Reading the interface between a minibinder and ArsD

The starting design is a 63-residue minibinder modelled against ArsD, the arsenical resistance operon trans-acting repressor from Eubacterium.

Target sequence: MKDETKFEIYEPARMTNEQKEQLRKITPLLDALIERDYSISIFNFATDEEEFLDHPIIGQALIMEGEGLLPITLINGEVKRMGTFPNNAEIGEWLQLNSEELLDILKVFREESGVGCSCGTCC

Starting design: PPSPEEQAREVKRDFIRFLLRLIEAGVPSLEFEDLSEENREMVRMYRKRYAELMAKIEAERAQ

Predicted structure:
């Protein structure tokens, strides 16, 4: 369906509150992209160790620089971000989403949370 | 005898397992500056050995 652009995040075993908030902000976009058959993978150091053990870039980053370089985001195997999660704009840029696609995905999430059932008139 | 590539791969595996053991032991942060001196020395040992092996691999590839 899409040209294969592989988006991978290698996240630390335990995240700071700031990192958890960063991930929470992008999770709706990532979930929507997965539903649209984009190649999105997120690996956690504590639960997906096999993905870290044999990875030439991630393994080297851990041993030479430490877990503090995580999260690491790769696009087609190339490092694009280290130390923080990307934001929605960066993900859209790297996956070459046009502005309409990105806004449509984010707008749907906002409309559901803000326009769901009006109290006083449901049922 | 194992090649430098195999040795480097094994050093990475041993280091990752070491970090996972620290997580299981409840060490609150794996940042180098937050580790105990004993654990920092282990990290230094792994880093030194890995760097030596990678330098050897790169020198052999440059031939």

The binder's first helix lies across the target's Phe45, Leu53, Leu62 and Ile63 and forms salt bridges to its Asp54. A loop reaches the target's Arg14, and the second helix meets its Gln60, Ile63 and Met64. All structures and outcomes here come from computation, with no assay behind them. Each variant changes binder residues in the parent sequence, the best design so far, and is compared with it.

1. What comes of lysine in place of Arg9 and tyrosine in place of Val11? Arg9 forms a salt bridge with the target's Asp54, and Val11 grazes its Ile63. The variant scores below the parent sequence, and its position on the target is uncertain. Lysine keeps the charge while tyrosine adds bulk, but their effects cannot be separated.

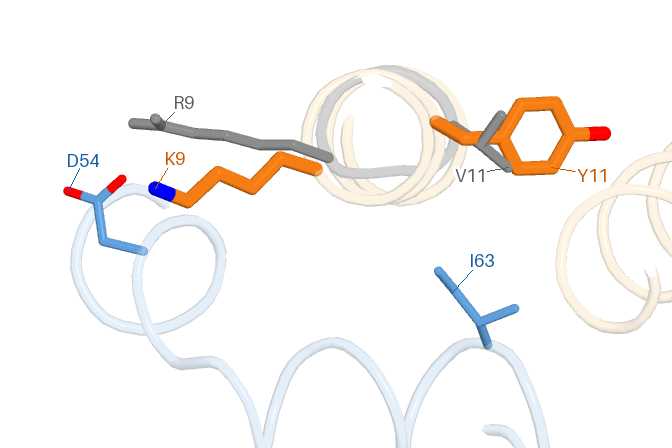
Lys9 and Tyr11 with the target's Asp54 and Ile63, with old side chains gray, new ones orange and target residues blue. These views use one predicted model apiece and draw its polar contacts as dashes; the text goes by what most predictions agree on, which may be fewer bonds.

2. What about histidine in place of Arg9, the partner of the target's Asp54? This scores far above the starting design and becomes the parent sequence. His9 gives up the salt bridge and rests against the target's Leu53. A compact, mostly neutral ring may suit this spot better than a long, charged chain.

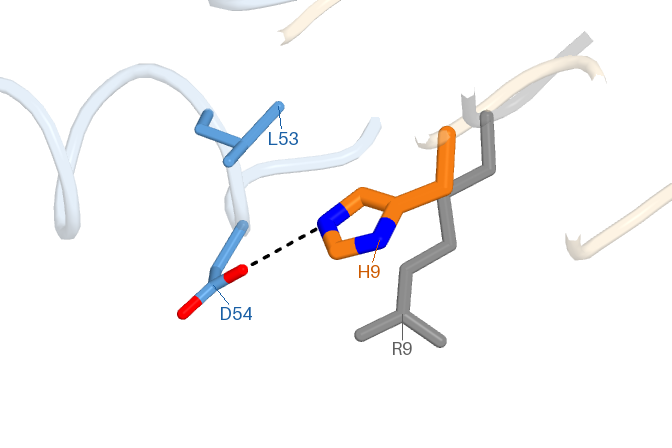
Histidine in place of Arg9, with the target's Leu53 and Asp54.

3. How does the design fare with tyrosine in place of Phe15 and methionine in place of Ile23? Phe15 lies against the target's Leu62 and Ile63, and Ile23 against its Arg14 and Phe45. The pair scores far below the parent sequence. Tyr15 keeps its neighbours and adds a hydrogen bond to the target's Leu62 backbone, while Met23 trades the target's Phe45 for Ala13. A hydroxyl in greasy surroundings or the altered packing could be responsible.

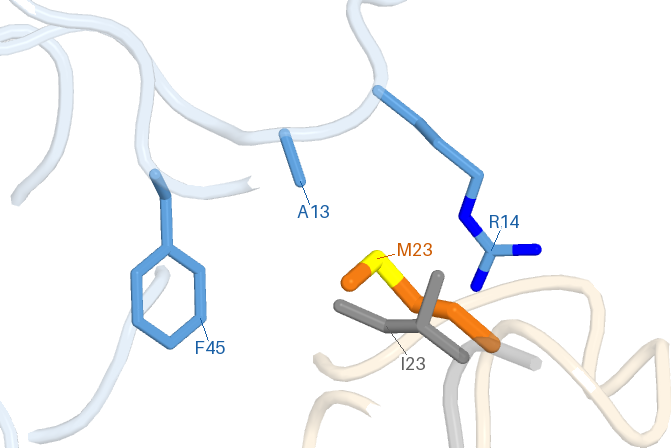
Methionine in place of Ile23, with the target's Ala13, Arg14 and Phe45.

4. What does leucine in place of Ile23 do, where isoleucine touches the target's Arg14 and Phe45? It scores below the parent sequence. Leu23 reaches only Arg14, and the binder's Ile16 loses the target's Phe52. Leucine is the same size but branches farther from the backbone, so shape probably matters here.

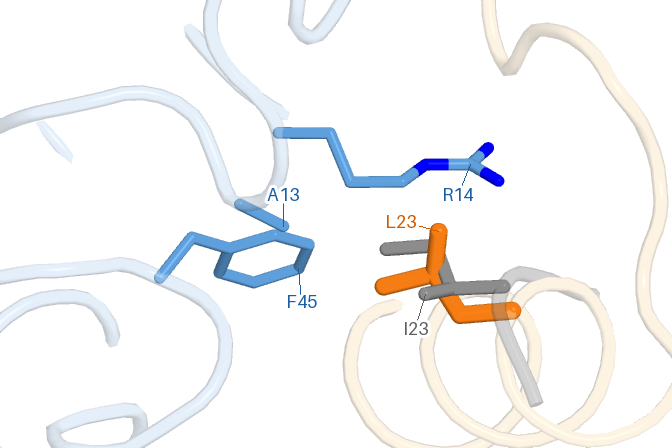
Leucine in place of Ile23, with the target's Ala13, Arg14 and Phe45.

5. What follows from glycine in place of Leu19 and tyrosine in place of Arg47? Leu19 sits on the target's Phe45, while Arg47 leans on its Ile63 and hydrogen-bonds to that residue's backbone. The result scores far below the parent sequence, with no dependable placement. Glycine removes a nonpolar side chain and tends to loosen helices, and tyrosine may not reproduce arginine's bond. Either could contribute.

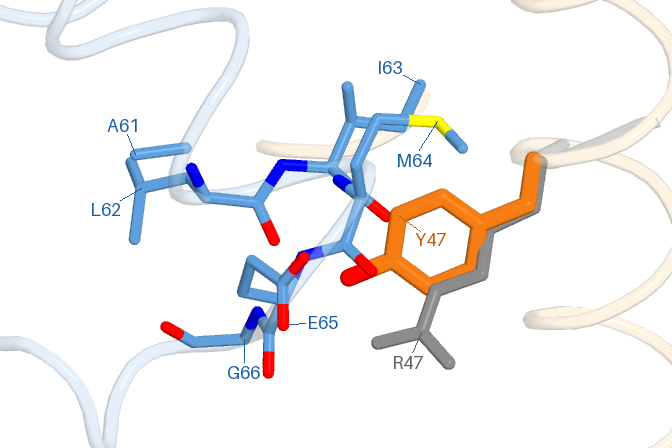
Tyrosine in place of Arg47, overlaid on the parent's pose by target residues Ala61 to Gly66.

6. What happens with alanine in place of Lys12? The lysine touches the target's Leu53 and Gly59 and hydrogen-bonds to the Leu53 backbone. The variant scores about level with the parent sequence, which stays. Ala12 keeps only Gly59, the binder's His9 shifts to the target's Pro56, and the binder's Arg17 picks up Leu53. These rearrangements may offset the lost contacts.

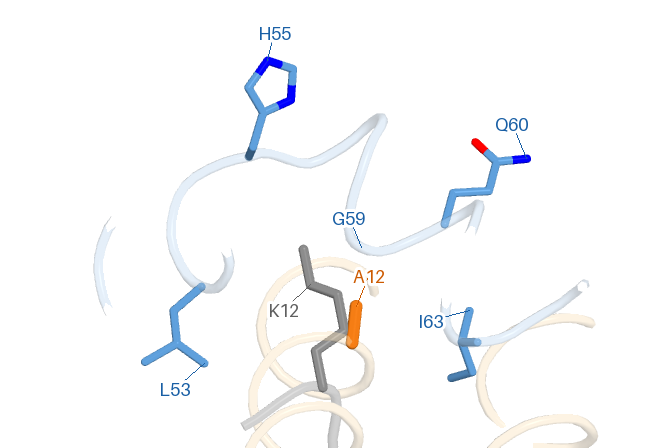
Alanine in place of Lys12, with the target's Leu53, Gly59 and Ile63.

7. How do serine in place of Pro1 and alanine in place of Met45 fare? Neither original residue has lasting contact with the target. The variant scores above the parent sequence and replaces it. The new residues also stay clear, and the binder's Ile16 loses the target's Phe52, so the contacts do not explain the gain.

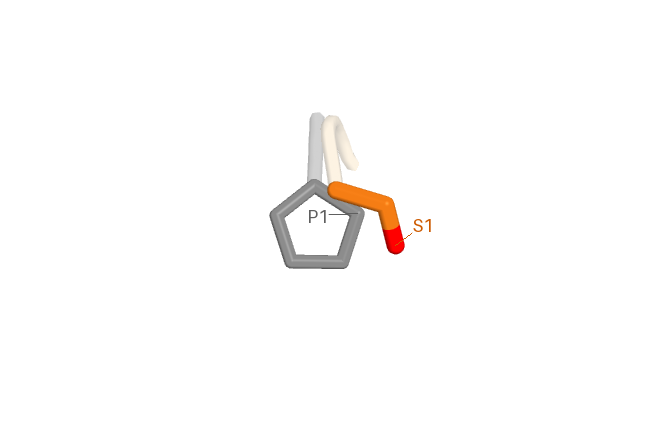
Serine in place of Pro1, with no target residue close enough to draw.

8. What is the effect of arginine in place of Ala51, a second-helix residue with no regular target contact? It scores below the parent sequence. Arg51 now reaches the target's Met64, so an added contact does not guarantee improvement. The reason for the drop is unclear.

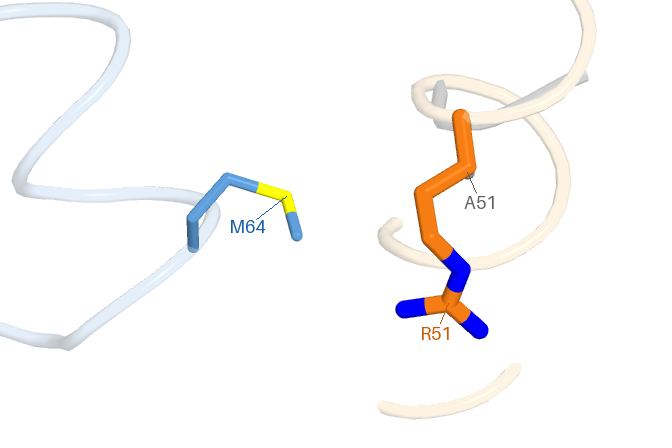
Arginine in place of Ala51, with the target's Met64.

9. What about leucine in place of Ile23, glutamine in place of Arg40 and glutamate in place of Lys56? Only Ile23 consistently meets the target, at Arg14 and Phase45's ring. Together they score below the parent sequence. Leu23 touches the target's Ala13 and Phe45, the other two remain apart, and the binder's His9 and Arg13 bond to the target's Asp54. Making the binder more negative may be unhelpful beside this acidic target, though no change is isolated.

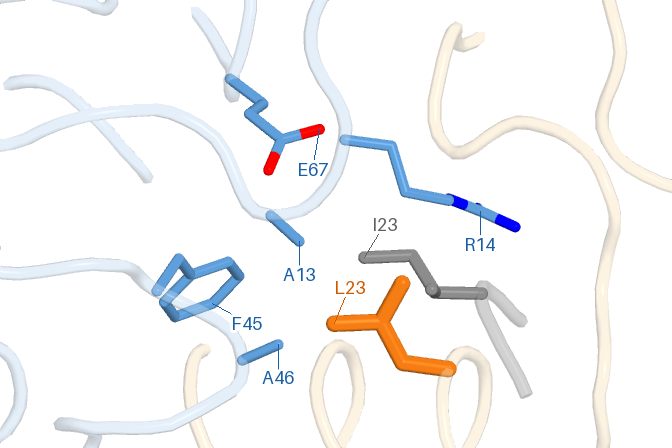
Leucine in place of Ile23, with the target's Ala13, Arg14 and Phe45.

10. Where do alanine in place of Glu5 and valine in place of Ile57 leave the design? Both original residues lie outside the interface. The variant scores below the parent sequence. Neither replacement engages the target, although the binder's His9 gains contact with the target's Asp54. Any cause is probably indirect.

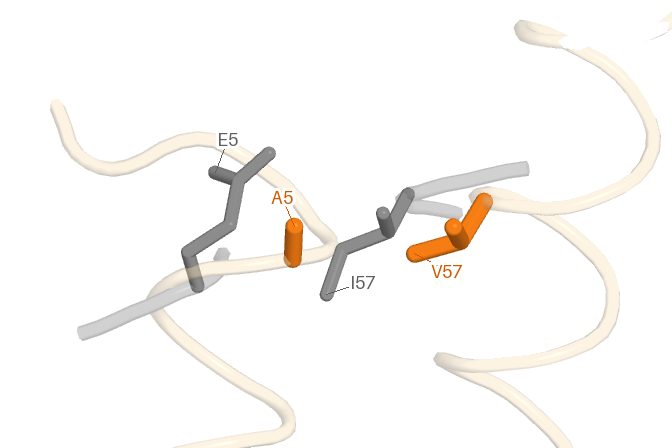
Alanine in place of Glu5 and valine in place of Ile57, with no target residue close enough to draw.

11. What results from arginine in place of Ala51 with glutamate in place of Lys56? Neither original residue holds on to the target. This pairing scores below the parent sequence. Arg51 again meets the target's Met64 and Glu56 stays clear, so the distant charge reversal does not rescue the arginine.

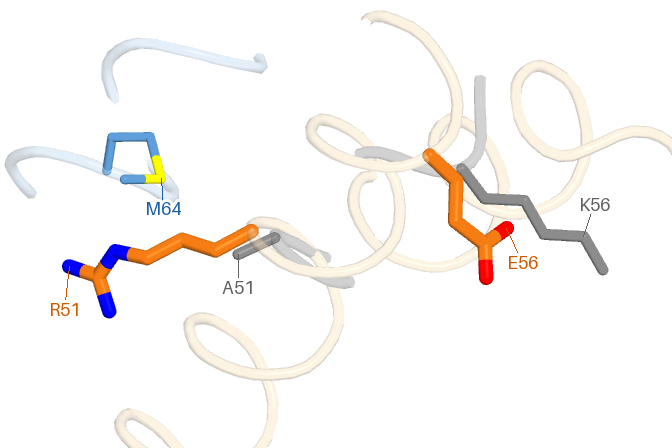
Arg51 and Glu56, with the target's Met64.

12. What comes of isoleucine in place of Phe15, lysine in place of Leu20 and valine in place of Tyr46? Phe15 covers the target's Leu62 and Ile63, Leu20 meets its Phe45 and Glu49, and Tyr46 brushes its Ile63. The variant scores far below the parent sequence and cannot be placed with confidence. Removing aromatic rings while putting a charge beside the target's Phe45 plausibly disrupts the nonpolar interface, but each change's share is unknown.

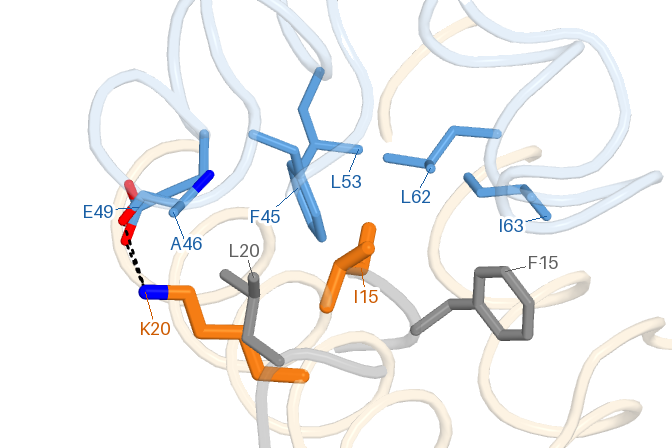
Lys20 and Ile15, with the target's Phe45, Glu49, Leu62 and Ile63.

13. How about asparagine in place of Val11, tyrosine in place of Phe15 and tyrosine in place of Arg47? All three originals touch the target's Ile63, Val11 only lightly. Phe15 also meets the target's Leu62, and Arg47 hydrogen-bonds to the backbone at its Ile63 and Met64. The trio scores far below the parent sequence, leaving the pose unresolved. Both tyrosines appeared in earlier steep drops, which makes them suspects, though neither is tested alone.

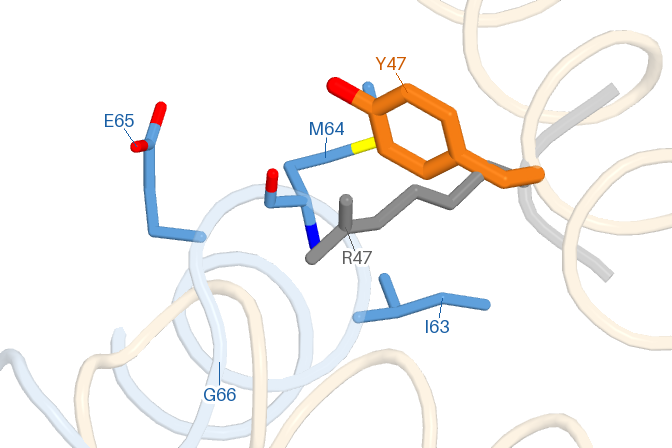
Tyrosine in place of Arg47, overlaid on the parent's pose by the target's Ile63, Met64, Glu65 and Gly66.

14. What does leucine in place of Ile23 do by itself, now that the binder carries Ser1 and Ala45? Ile23 still lies against the target's Arg14 and Phe45. The change scores below the parent sequence. Leu23 touches the target's Ala13 and Arg14 but misses Phe45, again suggesting that isoleucine's shape fits better in these surroundings.

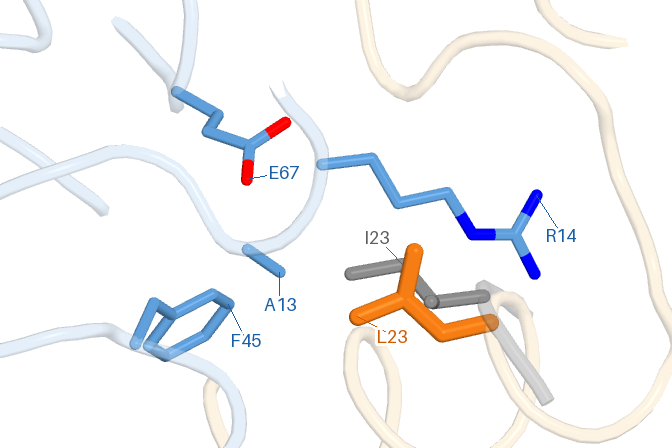
Leucine in place of Ile23, with the target's Ala13, Arg14, Phe45 and Glu67.

15. What happens with isoleucine in place of Val11 and arginine in place of Pro28? Val11 skims the target's Ile63, and Pro28 its Arg14. The variant scores below the parent sequence. Ile11 remains marginal, while Arg28 makes a backbone hydrogen bond to the target's Arg14. Losing proline's stiffness or bringing like charges together may outweigh that bond, though Ile11 could also contribute.

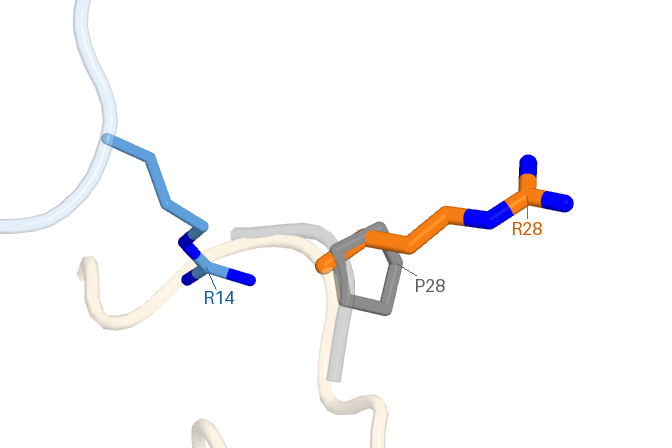
Arginine in place of Pro28, with the target's Arg14.

16. What follows from alanine in place of Lys12, leucine in place of Ile23 and arginine in place of Ala51? Lys12 touches the target's Leu53, Gly59 and Ile63, Ile23 touches its Arg14 and Phe45, and Ala51 stands clear. The combination scores above the parent sequence and takes over, although none of these changes helped alone. Ala12 sits on the target's Gly59, Leu23 on Ala13 and Phe45, and Arg51 on Met64. The binder's His9 moves to the target's Pro56, its Ile16 regains Phe52, and its Arg17 trades a salt bridge with Glu49 for contact with Leu53. Perhaps the smaller residue at 12 lets the helix settle in a way that suits the other two.

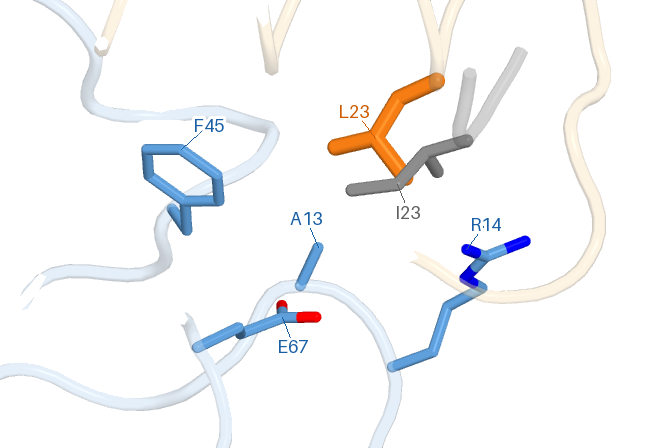
Leucine in place of Ile23, with the target's Ala13, Arg14, Phe45 and Glu67.

17. What is the effect of glutamine in place of Tyr50, whose ring lies against the target's Gln60, Ile63 and Met64? It scores far below the parent sequence. Gln50 keeps those neighbours and adds a hydrogen bond to Gln60. A slim polar chain probably cannot replace the surface that a broad ring covers.

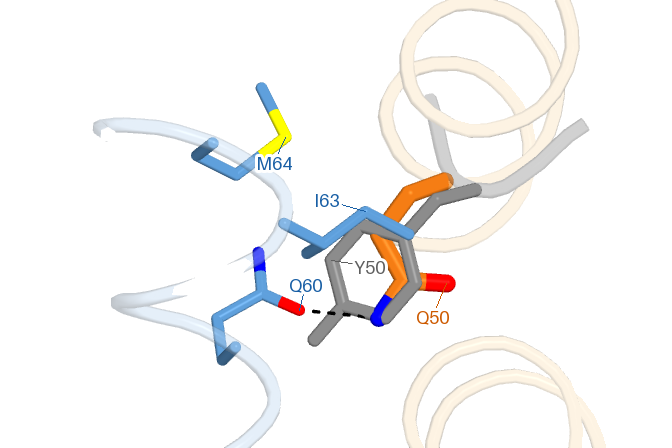
Glutamine in place of Tyr50, with the target's Gln60, Ile63 and Met64.

18. How does the design fare with leucine in place of each of Ala12, Pro28 and Glu31? Ala12 rests on the target's Gly59, Pro28 makes a backbone hydrogen bond to its Arg14, and Glu31 grazes its Gly68. The variant scores far below the parent sequence and has no reliable pose. Leucine may crowd Gly59, or the loop may lose its shape.

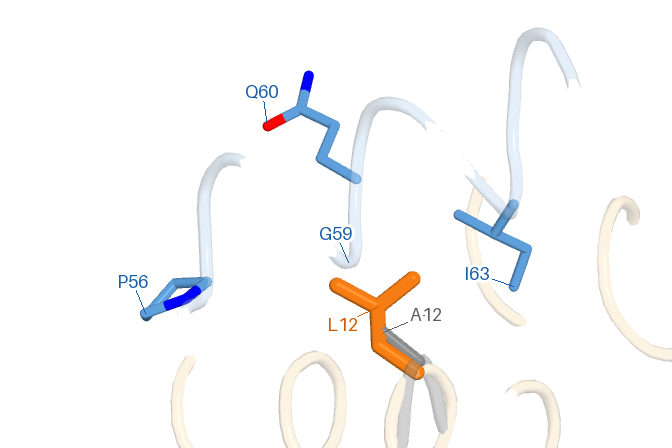
Leucine in place of Ala12, overlaid on the parent's pose by the target's Pro56, Gly59, Gln60 and Ile63.

The best design overall is variant 16, carrying Ser1, His9, Ala12, Leu23, Ala45 and Arg51. It scores far above the starting design, with a confidently predicted interface.

Final design: SPSPEEQAHEVARDFIRFLLRLLEAGVPSLEFEDLSEENREMVRAYRKRYRELMAKIEAERAQ

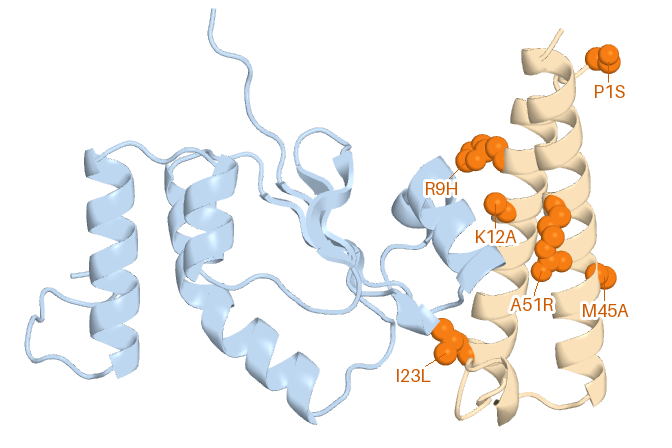
The final complex, with the target pale blue, the binder pale orange and side chains that differ from the start as orange spheres.

For this target, the predictions favor nonpolar side chains at binder positions 15, 16, 19, 20 and 23, covering the target's Phe45, Phe52, Leu53, Leu62 and Ile63. On the second helix they favor the ring of Tyr50 over the target's Gln60, Ile63 and Met64, with Arg47 bonded to the backbone alongside. The binder's Val27 and Pro28 hold the target's Arg14 through backbone hydrogen bonds. The clearest single-change evidence supports histidine over arginine at 9 and tyrosine over glutamine at 50. Support for Phe15, Leu19, Leu20 and Arg47 comes only from grouped changes, and Ile16 is never varied.

The predictions favor Leu23 and Arg51 only when combined with each other and Ala12, and otherwise prefer isoleucine at 23 and alanine at 51. They argue against shrinking the central nonpolar residues, making them polar, or trading broad packing for an extra hydrogen bond.